Changes in a nanobody paratope against a RelE/ParE family toxin

The nanobody covers a strip of the toxin where the start of the chain and its first strand run alongside a helix. The strand side offers an acidic residue, the helix offers mostly greasy side chains with another acidic residue among them, and a charged loop lies at one edge. The target is a type II toxin-antitoxin system RelE/ParE family toxin from Alphaproteobacteria; toxins of this family typically act on messenger RNA at the ribosome.

Target sequence: MLELVITKPAERHLEAIAAWTIKHWGQAQLETYKGGLENALVALMNNPHIGQNASDVRIGYRKYFIQDYWIYYEVTREAVIVHAFLHGRQNPSEHL

Starting nanobody sequence: QVQLQESGGGLVQPGGSLRLSCAASGFTKFTKGMRWYRQAPGEEREFVAFIFLRSGSTNYADSVKGRFTISRDNGKNTLYLQMNSLKPEDTAVYFCVARVGPLGFSWGQGTQVTVSS

This is the structural model for those sequences.
Amino acid sequence: MLELVITKPAERHLEAIAAWTIKHWGQAQLETYKGGLENALVALMNNPHIGQNASDVRIGYRKYFIQDYWIYYEVTREAVIVHAFLHGRQNPSEHL
Amino acid sequence: QVQLQESGGGLVQPGGSLRLSCAASGFTKFTKGMRWYRQAPGEEREFVAFIFLRSGSTNYADSVKGRFTISRDNGKNTLYLQMNSLKPEDTAVYFCVARVGPLGFSWGQGTQVTVSS
Repeated sequence: MLELVITKPAERHLEAIAAWTIKHWGQAQLETYKGGLENALVALMNNPHIGQNASDVRIGYRKYFIQDYWIYYEVTREAVIVHAFLHGRQNPSEHL
Repeated sequence: QVQLQESGGGLVQPGGSLRLSCAASGFTKFTKGMRWYRQAPGEEREFVAFIFLRSGSTNYADSVKGRFTISRDNGKNTLYLQMNSLKPEDTAVYFCVARVGPLGFSWGQGTQVTVSS
């Protein structure tokens, strides 16, 4: 299982998603979303190739869809590096 | 359960050195590396340094590169931060940090470092 690195921009995306989810759906839905997200991150740490190629956004990037969000990441020998969590309607080139 | 205990903080003059220690135990399968963070009064917590436990590879914040060295002790689960050429800007509470889940971190209580003449 690889190490997980979440960049500062990606952390800010998570904070925004959490705030939005609490505001519109409440704490219980936030916990449900966090559980699904954690399972997706574990899956990527175990096998980062389950994501799609995202080199059209940036060379070397991959993407993985979970619920309404794309996880944009890259893979090194030792880590999965998460650069963004973007809603499926967002333009990745404006946020990456 | 992860337990983290920092030590080695104190008062030092600019240009001086300190070595911080973190006694660590109870790592999870998610704990592939160890981190130092710091927090100055009124500031957000700031990344300082990272070490991969298996390979020993390291990463540093730009503000500390060349002055700070993260390391670990073989067989004792002790994490170190050697801080040289200290500046007033390095004044902060320093935290030892371990990942305990995909989104979860465990933080030590912190140790105060004060750089003042």

The structures and the binding outcomes described here were all computed by a structure prediction model, and none was measured.

In the starting model, three parts of the nanobody share the work. From CDR1, Lys29, Phe30 and Lys32 lie against the target's Met1, with Phe30 also reaching the target's Val42 and Lys32 the target's Glu3. Arg35 of CDR1 and Arg99 of CDR3 both form salt bridges with Glu3, and Arg99 also hydrogen-bonds to the backbone of the target's Leu4. From CDR2, Phe50 and Phe52 sit against Glu3, Phe52 also meets the target's Glu78 and Ala79, and Ser55 and Ser57 hydrogen-bond to Glu78. The tip of CDR3, Pro102 and Leu103, covers the helix at the target's Leu37, Glu38, Leu41 and Val42.

The first mutant carried two substitutions, K29I in CDR1 and L103H in CDR3. It ranked far worse than the starting design, which was kept. Lys29 had rested on Met1 and Leu103 on Leu37, Glu38 and Leu41; in the mutant neither new side chain could be placed reliably. Histidine is more polar than leucine and probably suits the greasy helix less well, though the pair does not show which substitution did the harm.

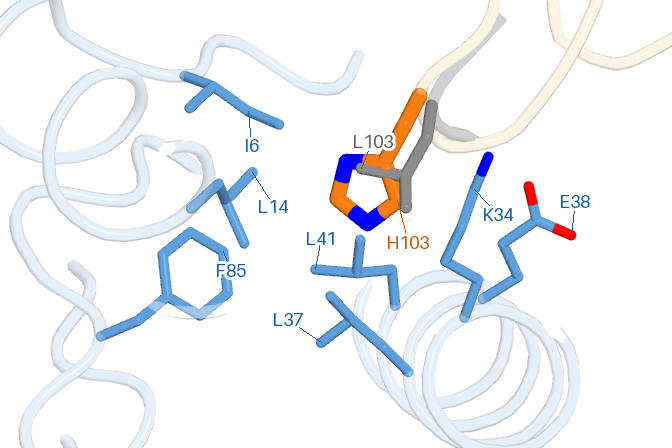
L103H laid onto the earlier design's pose, with the old side chain in gray, the new one in orange and target residues including Leu37, Glu38 and Leu41 in blue. Here and below, any dashes link polar atoms that lie close in one sampled model; the discussion ignores those that don't recur across predictions.

The next mutant tested K32V alone, in CDR1. It ranked better and became the best design so far. Lys32 had touched both Met1 and Glu3, whereas Val32 kept only the contact with Glu3. The gain therefore came without added contacts; one possible reason is that a small, uncharged side chain is easier to bury here than a lysine.

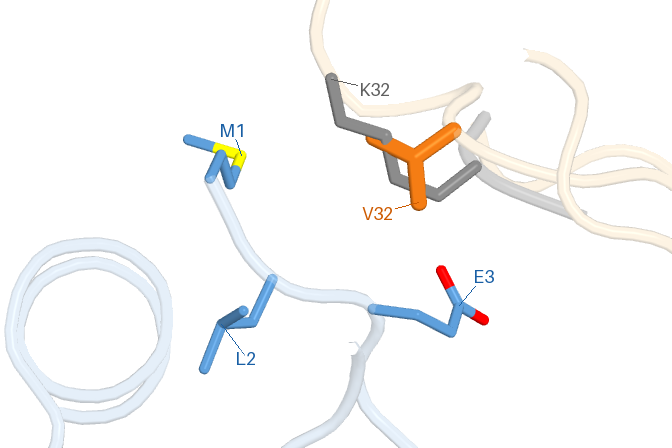
K32V in CDR1, shown with the target's Met1, Leu2 and Glu3.

L103Y returned to the tip of CDR3, this time as a single substitution. It is predicted to destabilize the complex strongly, so Leu103 stayed. The leucine had been seated against Leu37, Glu38 and Leu41, and the tyrosine found no dependable position there. Its larger ring, with a polar hydroxyl, may simply not fit the space that leucine fills.

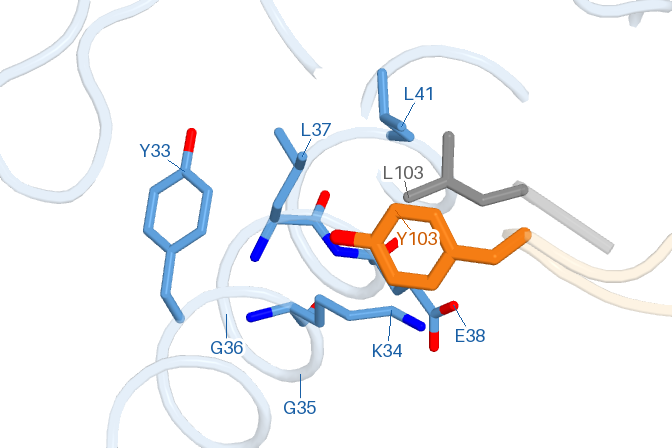
L103Y laid onto the earlier design's pose, near the target's Leu37, Glu38 and Leu41.

F105D changed a CDR3 residue that has no steady contact with the target. Even so, the mutant ranked far worse and was set aside. Lost target contacts cannot explain this. Phe105 may instead help hold the nanobody's own loop in shape, a role for which a charged aspartate would be a poor substitute.

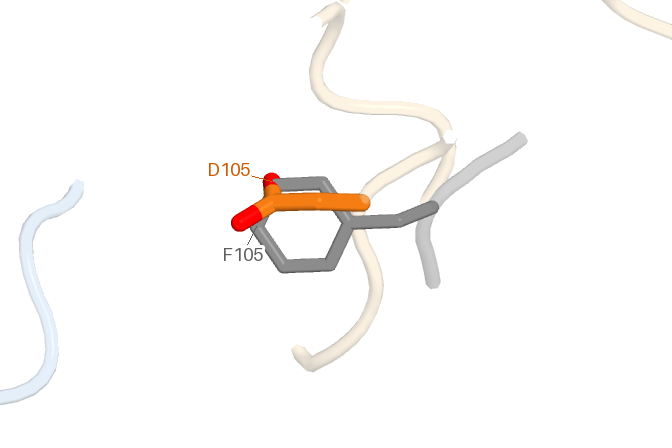
F105D in CDR3, with no target residue close enough to be drawn.

K29L tested CDR1 position 29 by itself. The predicted effect was negative, a plain loss rather than a large one, and Lys29 was retained. By this stage Lys29 only grazed Met1, and Leu29 had no settled placement. So slight a contact does not account for the result.

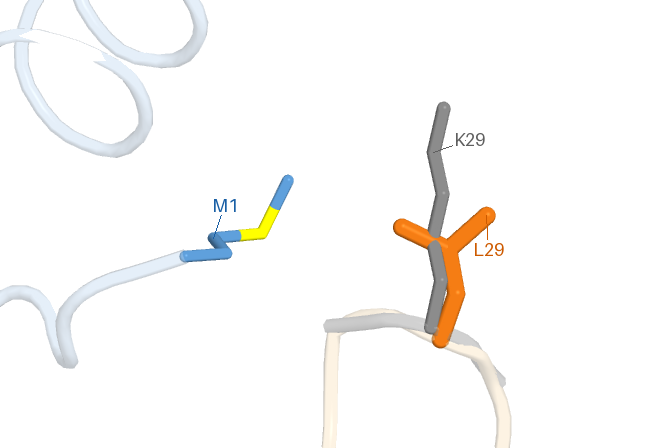
K29L in CDR1, shown with the target's Met1.

The following mutant combined F50Y and F52P in CDR2 with R99I in CDR3. It ranked far worse than the best design so far, which remained unchanged. Before the change, both phenylalanines lay against Glu3, Phe52 also touched Glu78, and Arg99 held Glu3 through a salt bridge and Leu4 through its backbone. None of the three replacements was confidently positioned. Isoleucine cannot form a salt bridge, which is a likely part of the loss, but the three effects cannot be separated.

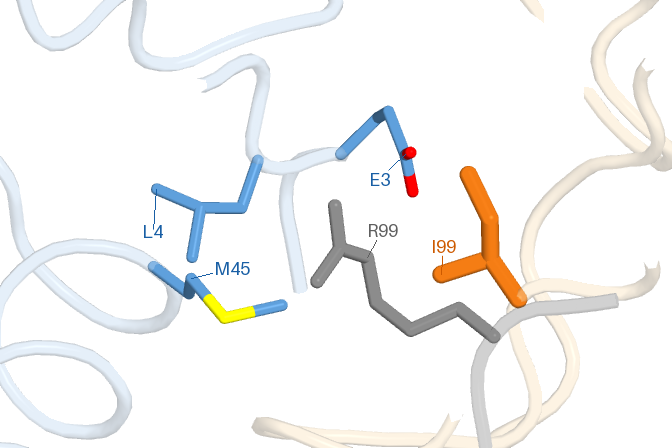
R99I laid onto the earlier design's pose, near the target's Glu3, Leu4 and Met45.

Another triple mutant brought together F30L in CDR1, F52Y in CDR2 and L103I in CDR3. It too is predicted to destabilize the complex strongly, and it was not carried forward. Phe30 had covered Met1, Val42 and Met45, Phe52 had met Glu3 and Glu78, and Leu103 had met Leu37, Glu38 and Leu41. All three new residues lacked a trustworthy pose. The replacements are fairly conservative, so shape may matter as much as greasiness, but no single one can be blamed.

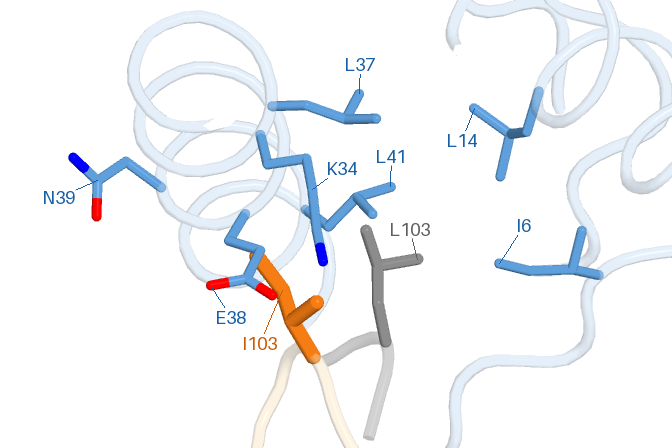
L103I laid onto the earlier design's pose, near the target's Leu37, Glu38 and Leu41.

F50L and S57R were then made together in CDR2. This mutant ranked better and became the best design so far. Leu50 made a lighter contact with Glu3 than Phe50 had. Ser57 had only brushed Glu78, while Arg57 lay firmly against it, despite sitting near the like-charged Arg77 of the target. Phe52 also regained contact with Ala79. The attraction between arginine and the acidic Glu78 may have helped, though the credit is shared with F50L.

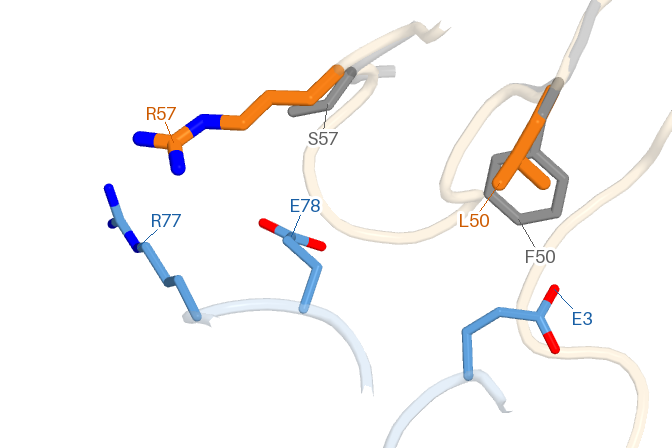
S57R and F50L in CDR2, shown with the target's Glu3, Arg77 and Glu78.

The next mutant joined V32I and R35K in CDR1 with S55G in CDR2. It ranked far worse, and all three original residues were kept. Val32 had rested on Glu3, Arg35 had paired with Glu3 and hydrogen-bonded to the backbone of Leu4, and Ser55 had hydrogen-bonded to Glu78. No replacement settled convincingly. Glycine has no side chain with which to replace the serine's hydrogen bond, a probable contribution among three that remain entangled.

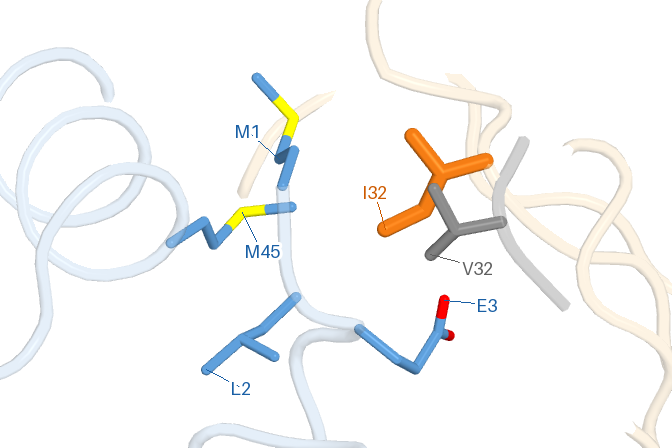
V32I in CDR1, shown with the target's Met1, Leu2, Glu3 and Met45.

L50Q in CDR2 was paired with R99K in CDR3. The predicted effect was strongly negative, and neither substitution was adopted. Leu50 had made only a light contact with Glu3, whereas Arg99 had both its salt bridge to Glu3 and its hydrogen bond to Leu4's backbone. Lysine keeps the positive charge but has fewer hydrogen-bonding groups, so it may not be able to do both jobs.

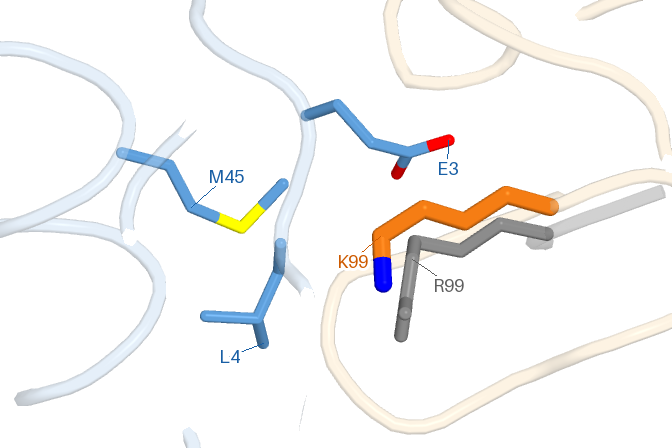
R99K laid onto the earlier design's pose, near the target's Glu3, Leu4 and Met45.

F30A in CDR1 and R99G in CDR3 came next. This mutant ranked far worse and was dropped. Phe30 had covered Met1 and Val42, and Arg99 had held Glu3 and Leu4. Both substitutions cut the side chain back to little or nothing, which probably removed greasy cover at one position and charge pairing at the other.

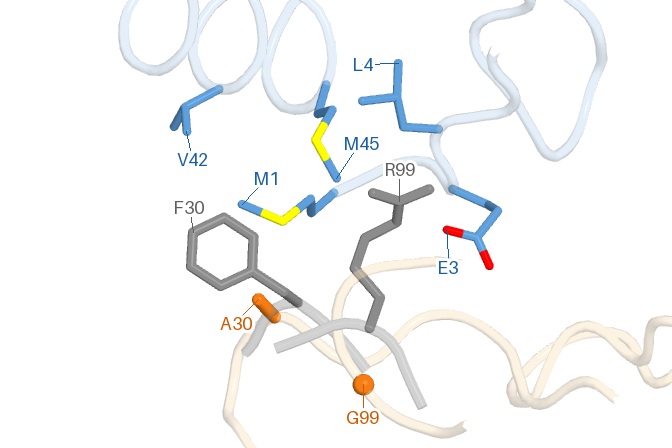
F30A and R99G laid onto the earlier design's pose, near the target's Met1, Glu3, Leu4, Val42 and Met45.

G33A in CDR1 was tried with R99M in CDR3. The pair is predicted to destabilize the complex by a wide margin, so the best design so far stood. Gly33 had made only slight contact with Glu3, while Arg99 had its usual salt bridge and hydrogen bond. Methionine is long but uncharged, so the lost pairing with Glu3 is a plausible cause, although this mutant alone does not clear G33A.

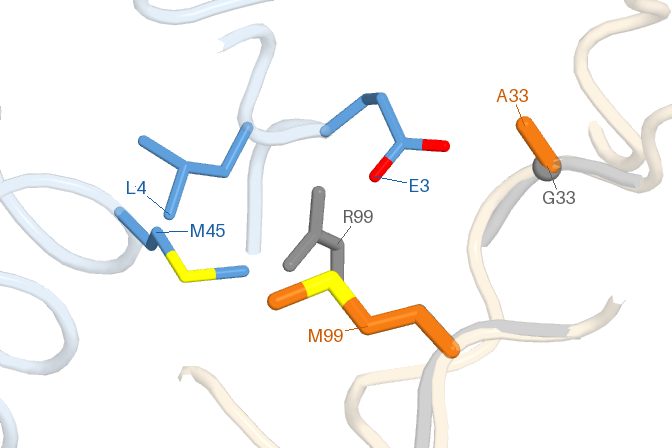
R99M and G33A laid onto the earlier design's pose, near the target's Glu3, Leu4 and Met45.

F30Y in CDR1 and P102I in CDR3 were combined in the next mutant. It ranked far worse, leaving Phe30 and Pro102 in place. Phe30 had lain on Met1 and Val42, and Pro102 on Glu38 and Val42; neither replacement adopted a dependable position. Tyrosine adds a polar hydroxyl in greasy surroundings, and isoleucine lacks proline's rigidity, so either could have contributed.

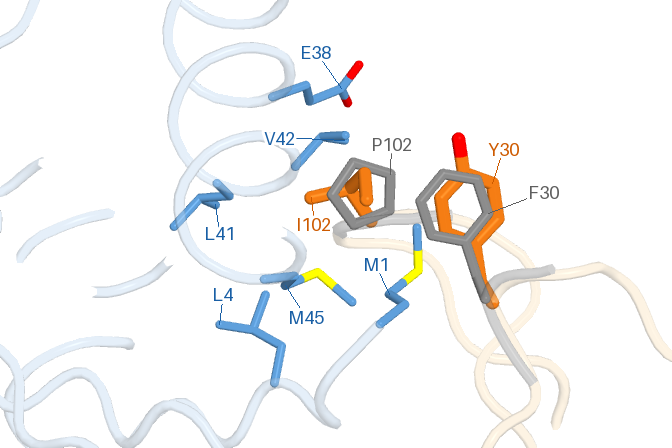
P102I and F30Y, shown with the target's Met1, Leu4, Glu38, Leu41, Val42 and Met45.

L50R in CDR2 was then joined to L103Q in CDR3. The predicted effect was again strongly negative, and both leucines were kept. Leu50 had touched Glu3 lightly, and Leu103 had covered Leu37, Glu38 and Leu41. Glutamine is polar and probably a weak match for the two leucines on the helix, but the part played by L50R is unknown.

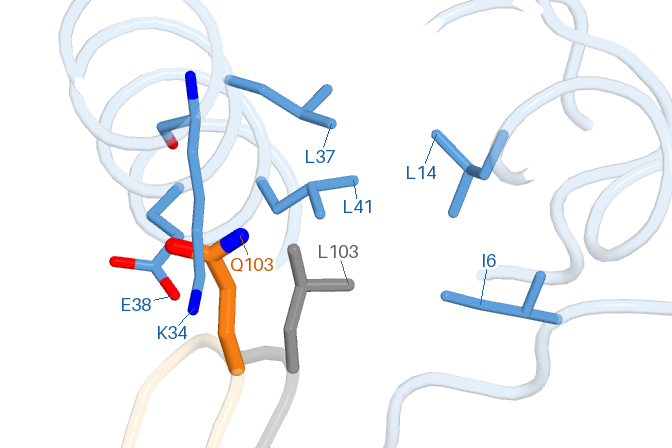
L103Q laid onto the earlier design's pose, near the target's Leu37, Glu38 and Leu41.

Three substitutions followed together: T31R and G33A in CDR1, and L50I in CDR2. The mutant ranked better and became the best design so far. Residue 31 had no steady target contact before or after. Ala33 sat more firmly against Glu3 than Gly33 had, while Ile50 touched it as lightly as Leu50 had. Elsewhere, Phe30 gained Met45 and Phe52 lost Ala79. The small methyl group of Ala33 may have filled a gap, but the improvement belongs to the set. It also shows that G33A can be accommodated, at least in this company.

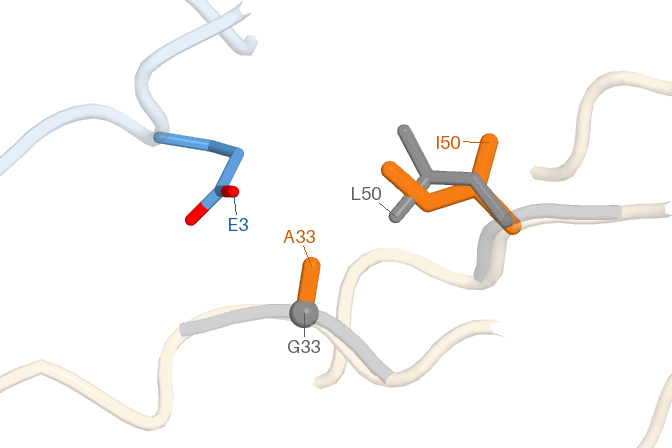
G33A and L50I, shown with the target's Glu3.

I50V in CDR2 and L103K in CDR3 were tested on that background. The mutant ranked far worse, and neither was carried forward. Ile50 had only a slight contact with Glu3, and Leu103 had rested on Glu38 and Leu41. Lysine could in principle be drawn to Glu38, but burying its charge beside Leu41 is probably costly.

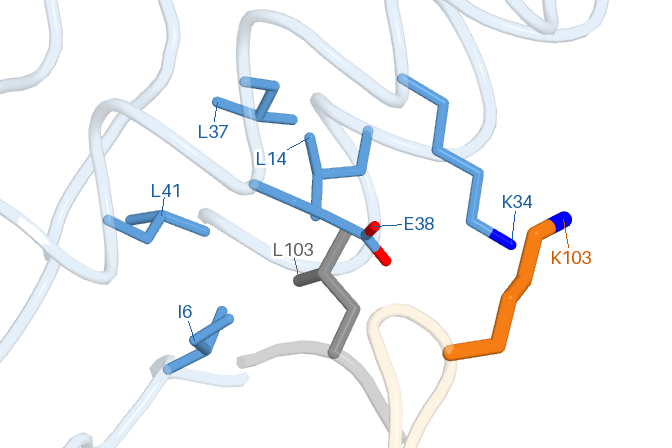
L103K laid onto the earlier design's pose, near the target's Leu37, Glu38 and Leu41.

A33V in CDR1 was paired with R57V in CDR2. This mutant ranked worse, a plain loss, and the best design so far held. Val33 still met Glu3, but Val57 kept only a faint contact with Glu78, where Arg57 had lain against both Arg77 and Glu78. Arg35 also lost its hydrogen bond to Leu4's backbone. Valine's lack of charge or polarity beside Glu78 may matter, though A33V could equally be involved.

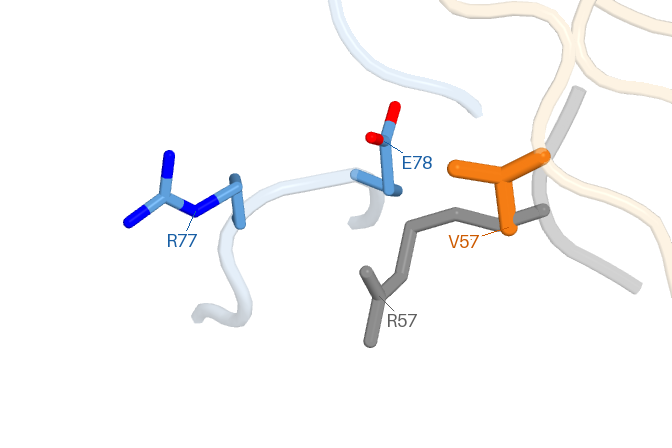
R57V in CDR2, shown with the target's Arg77 and Glu78.

R57S examined position 57 in isolation. The mutant ranked about the same as the best design so far, and Arg57 was retained. Serine gave up the contact with Arg77 but hydrogen-bonded to Glu78 and stayed against it. A short polar group thus appears to serve about as well as a long charged one here, perhaps because arginine's attraction to Glu78 is offset by its closeness to Arg77.

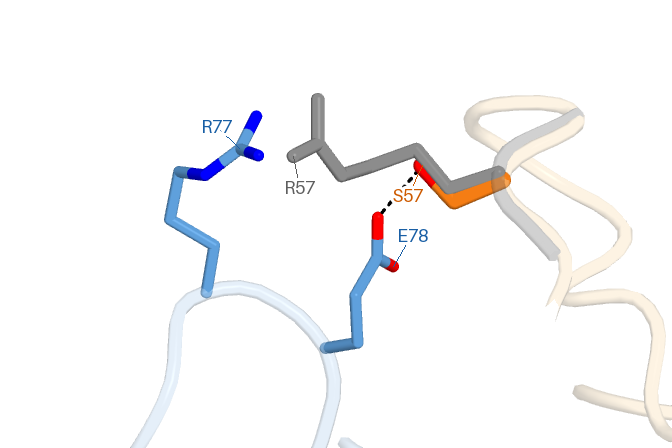
R57S in CDR2, shown with the target's Arg77 and Glu78.

K29P in CDR1 and F52L in CDR2 were made together. The mutant ranked far worse and was not adopted. Yet the listed contacts hardly changed: residue 29 still grazed Met1, and residue 52 still met Glu3 and Glu78. The contacts therefore do not explain the drop; the loss of an aromatic ring or the stiffness of proline in CDR1 are only possibilities.

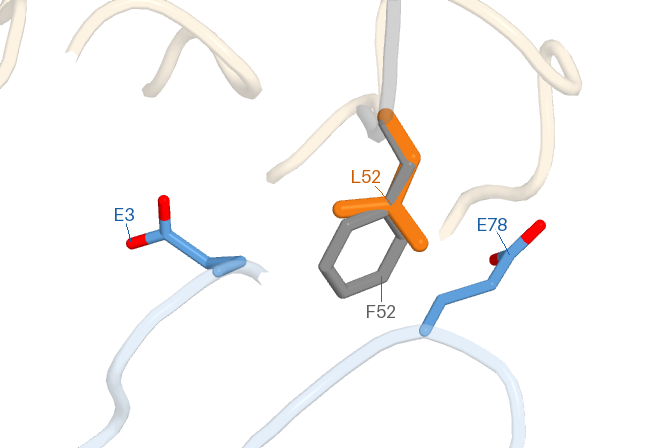
F52L in CDR2, shown with the target's Glu3 and Glu78.

The best design overall is therefore the one that carries T31R, K32V, G33A, F50I and S57R relative to the start. It ranked far better than the starting nanobody, and its modelled interface is held with moderate confidence.

Final nanobody sequence: QVQLQESGGGLVQPGGSLRLSCAASGFTKFRVAMRWYRQAPGEEREFVAIIFLRSGRTNYADSVKGRFTISRDNGKNTLYLQMNSLKPEDTAVYFCVARVGPLGFSWGQGTQVTVSS

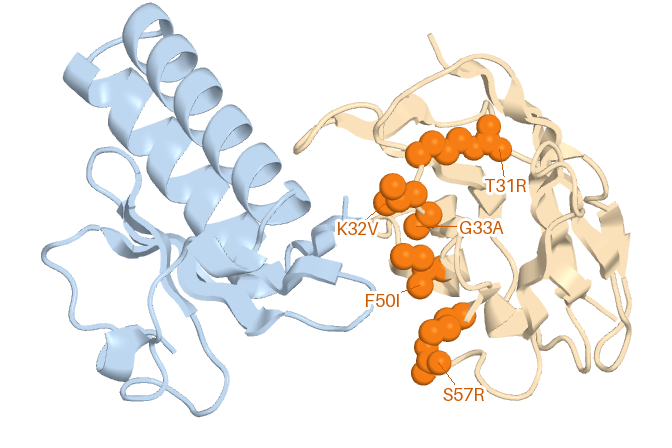
The whole final complex, with the target in pale blue, the nanobody in pale orange and the side chains that differ from the start as orange spheres.

What this target wants, as far as the predictions favor anything, is a positively charged anchor at its Glu3 and a well-fitted greasy cover over its helix. Arg35 and Arg99 supply the anchor in the final model, and both also hydrogen-bond to Leu4's backbone. Every mutant that altered either arginine ranked far worse, even with lysine, but each carried other substitutions, so the case is strong rather than proven. Leu103 is the clearest greasy position: tyrosine failed there alone, and histidine, isoleucine, glutamine and lysine failed in combinations. Phe30 and Pro102 appear to support the same surface, and Phe52 is best left aromatic, with the caution that none of these three was tested alone.

Around Glu3, the predictions favor a small greasy residue at position 32, where valine beat lysine outright, and they accept alanine at 33 and isoleucine at 50 as part of a successful set. Near Glu78, Ser55 is worth keeping for its hydrogen bond, while position 57 takes serine or arginine about equally well. The main things to avoid are polar, charged or bulkier replacements for Leu103, any casual change to the two arginines, and a charge at Phe105, which matters in the predictions despite having no steady contact with the target. Lys29 is also better left alone, for reasons the contacts do not reveal.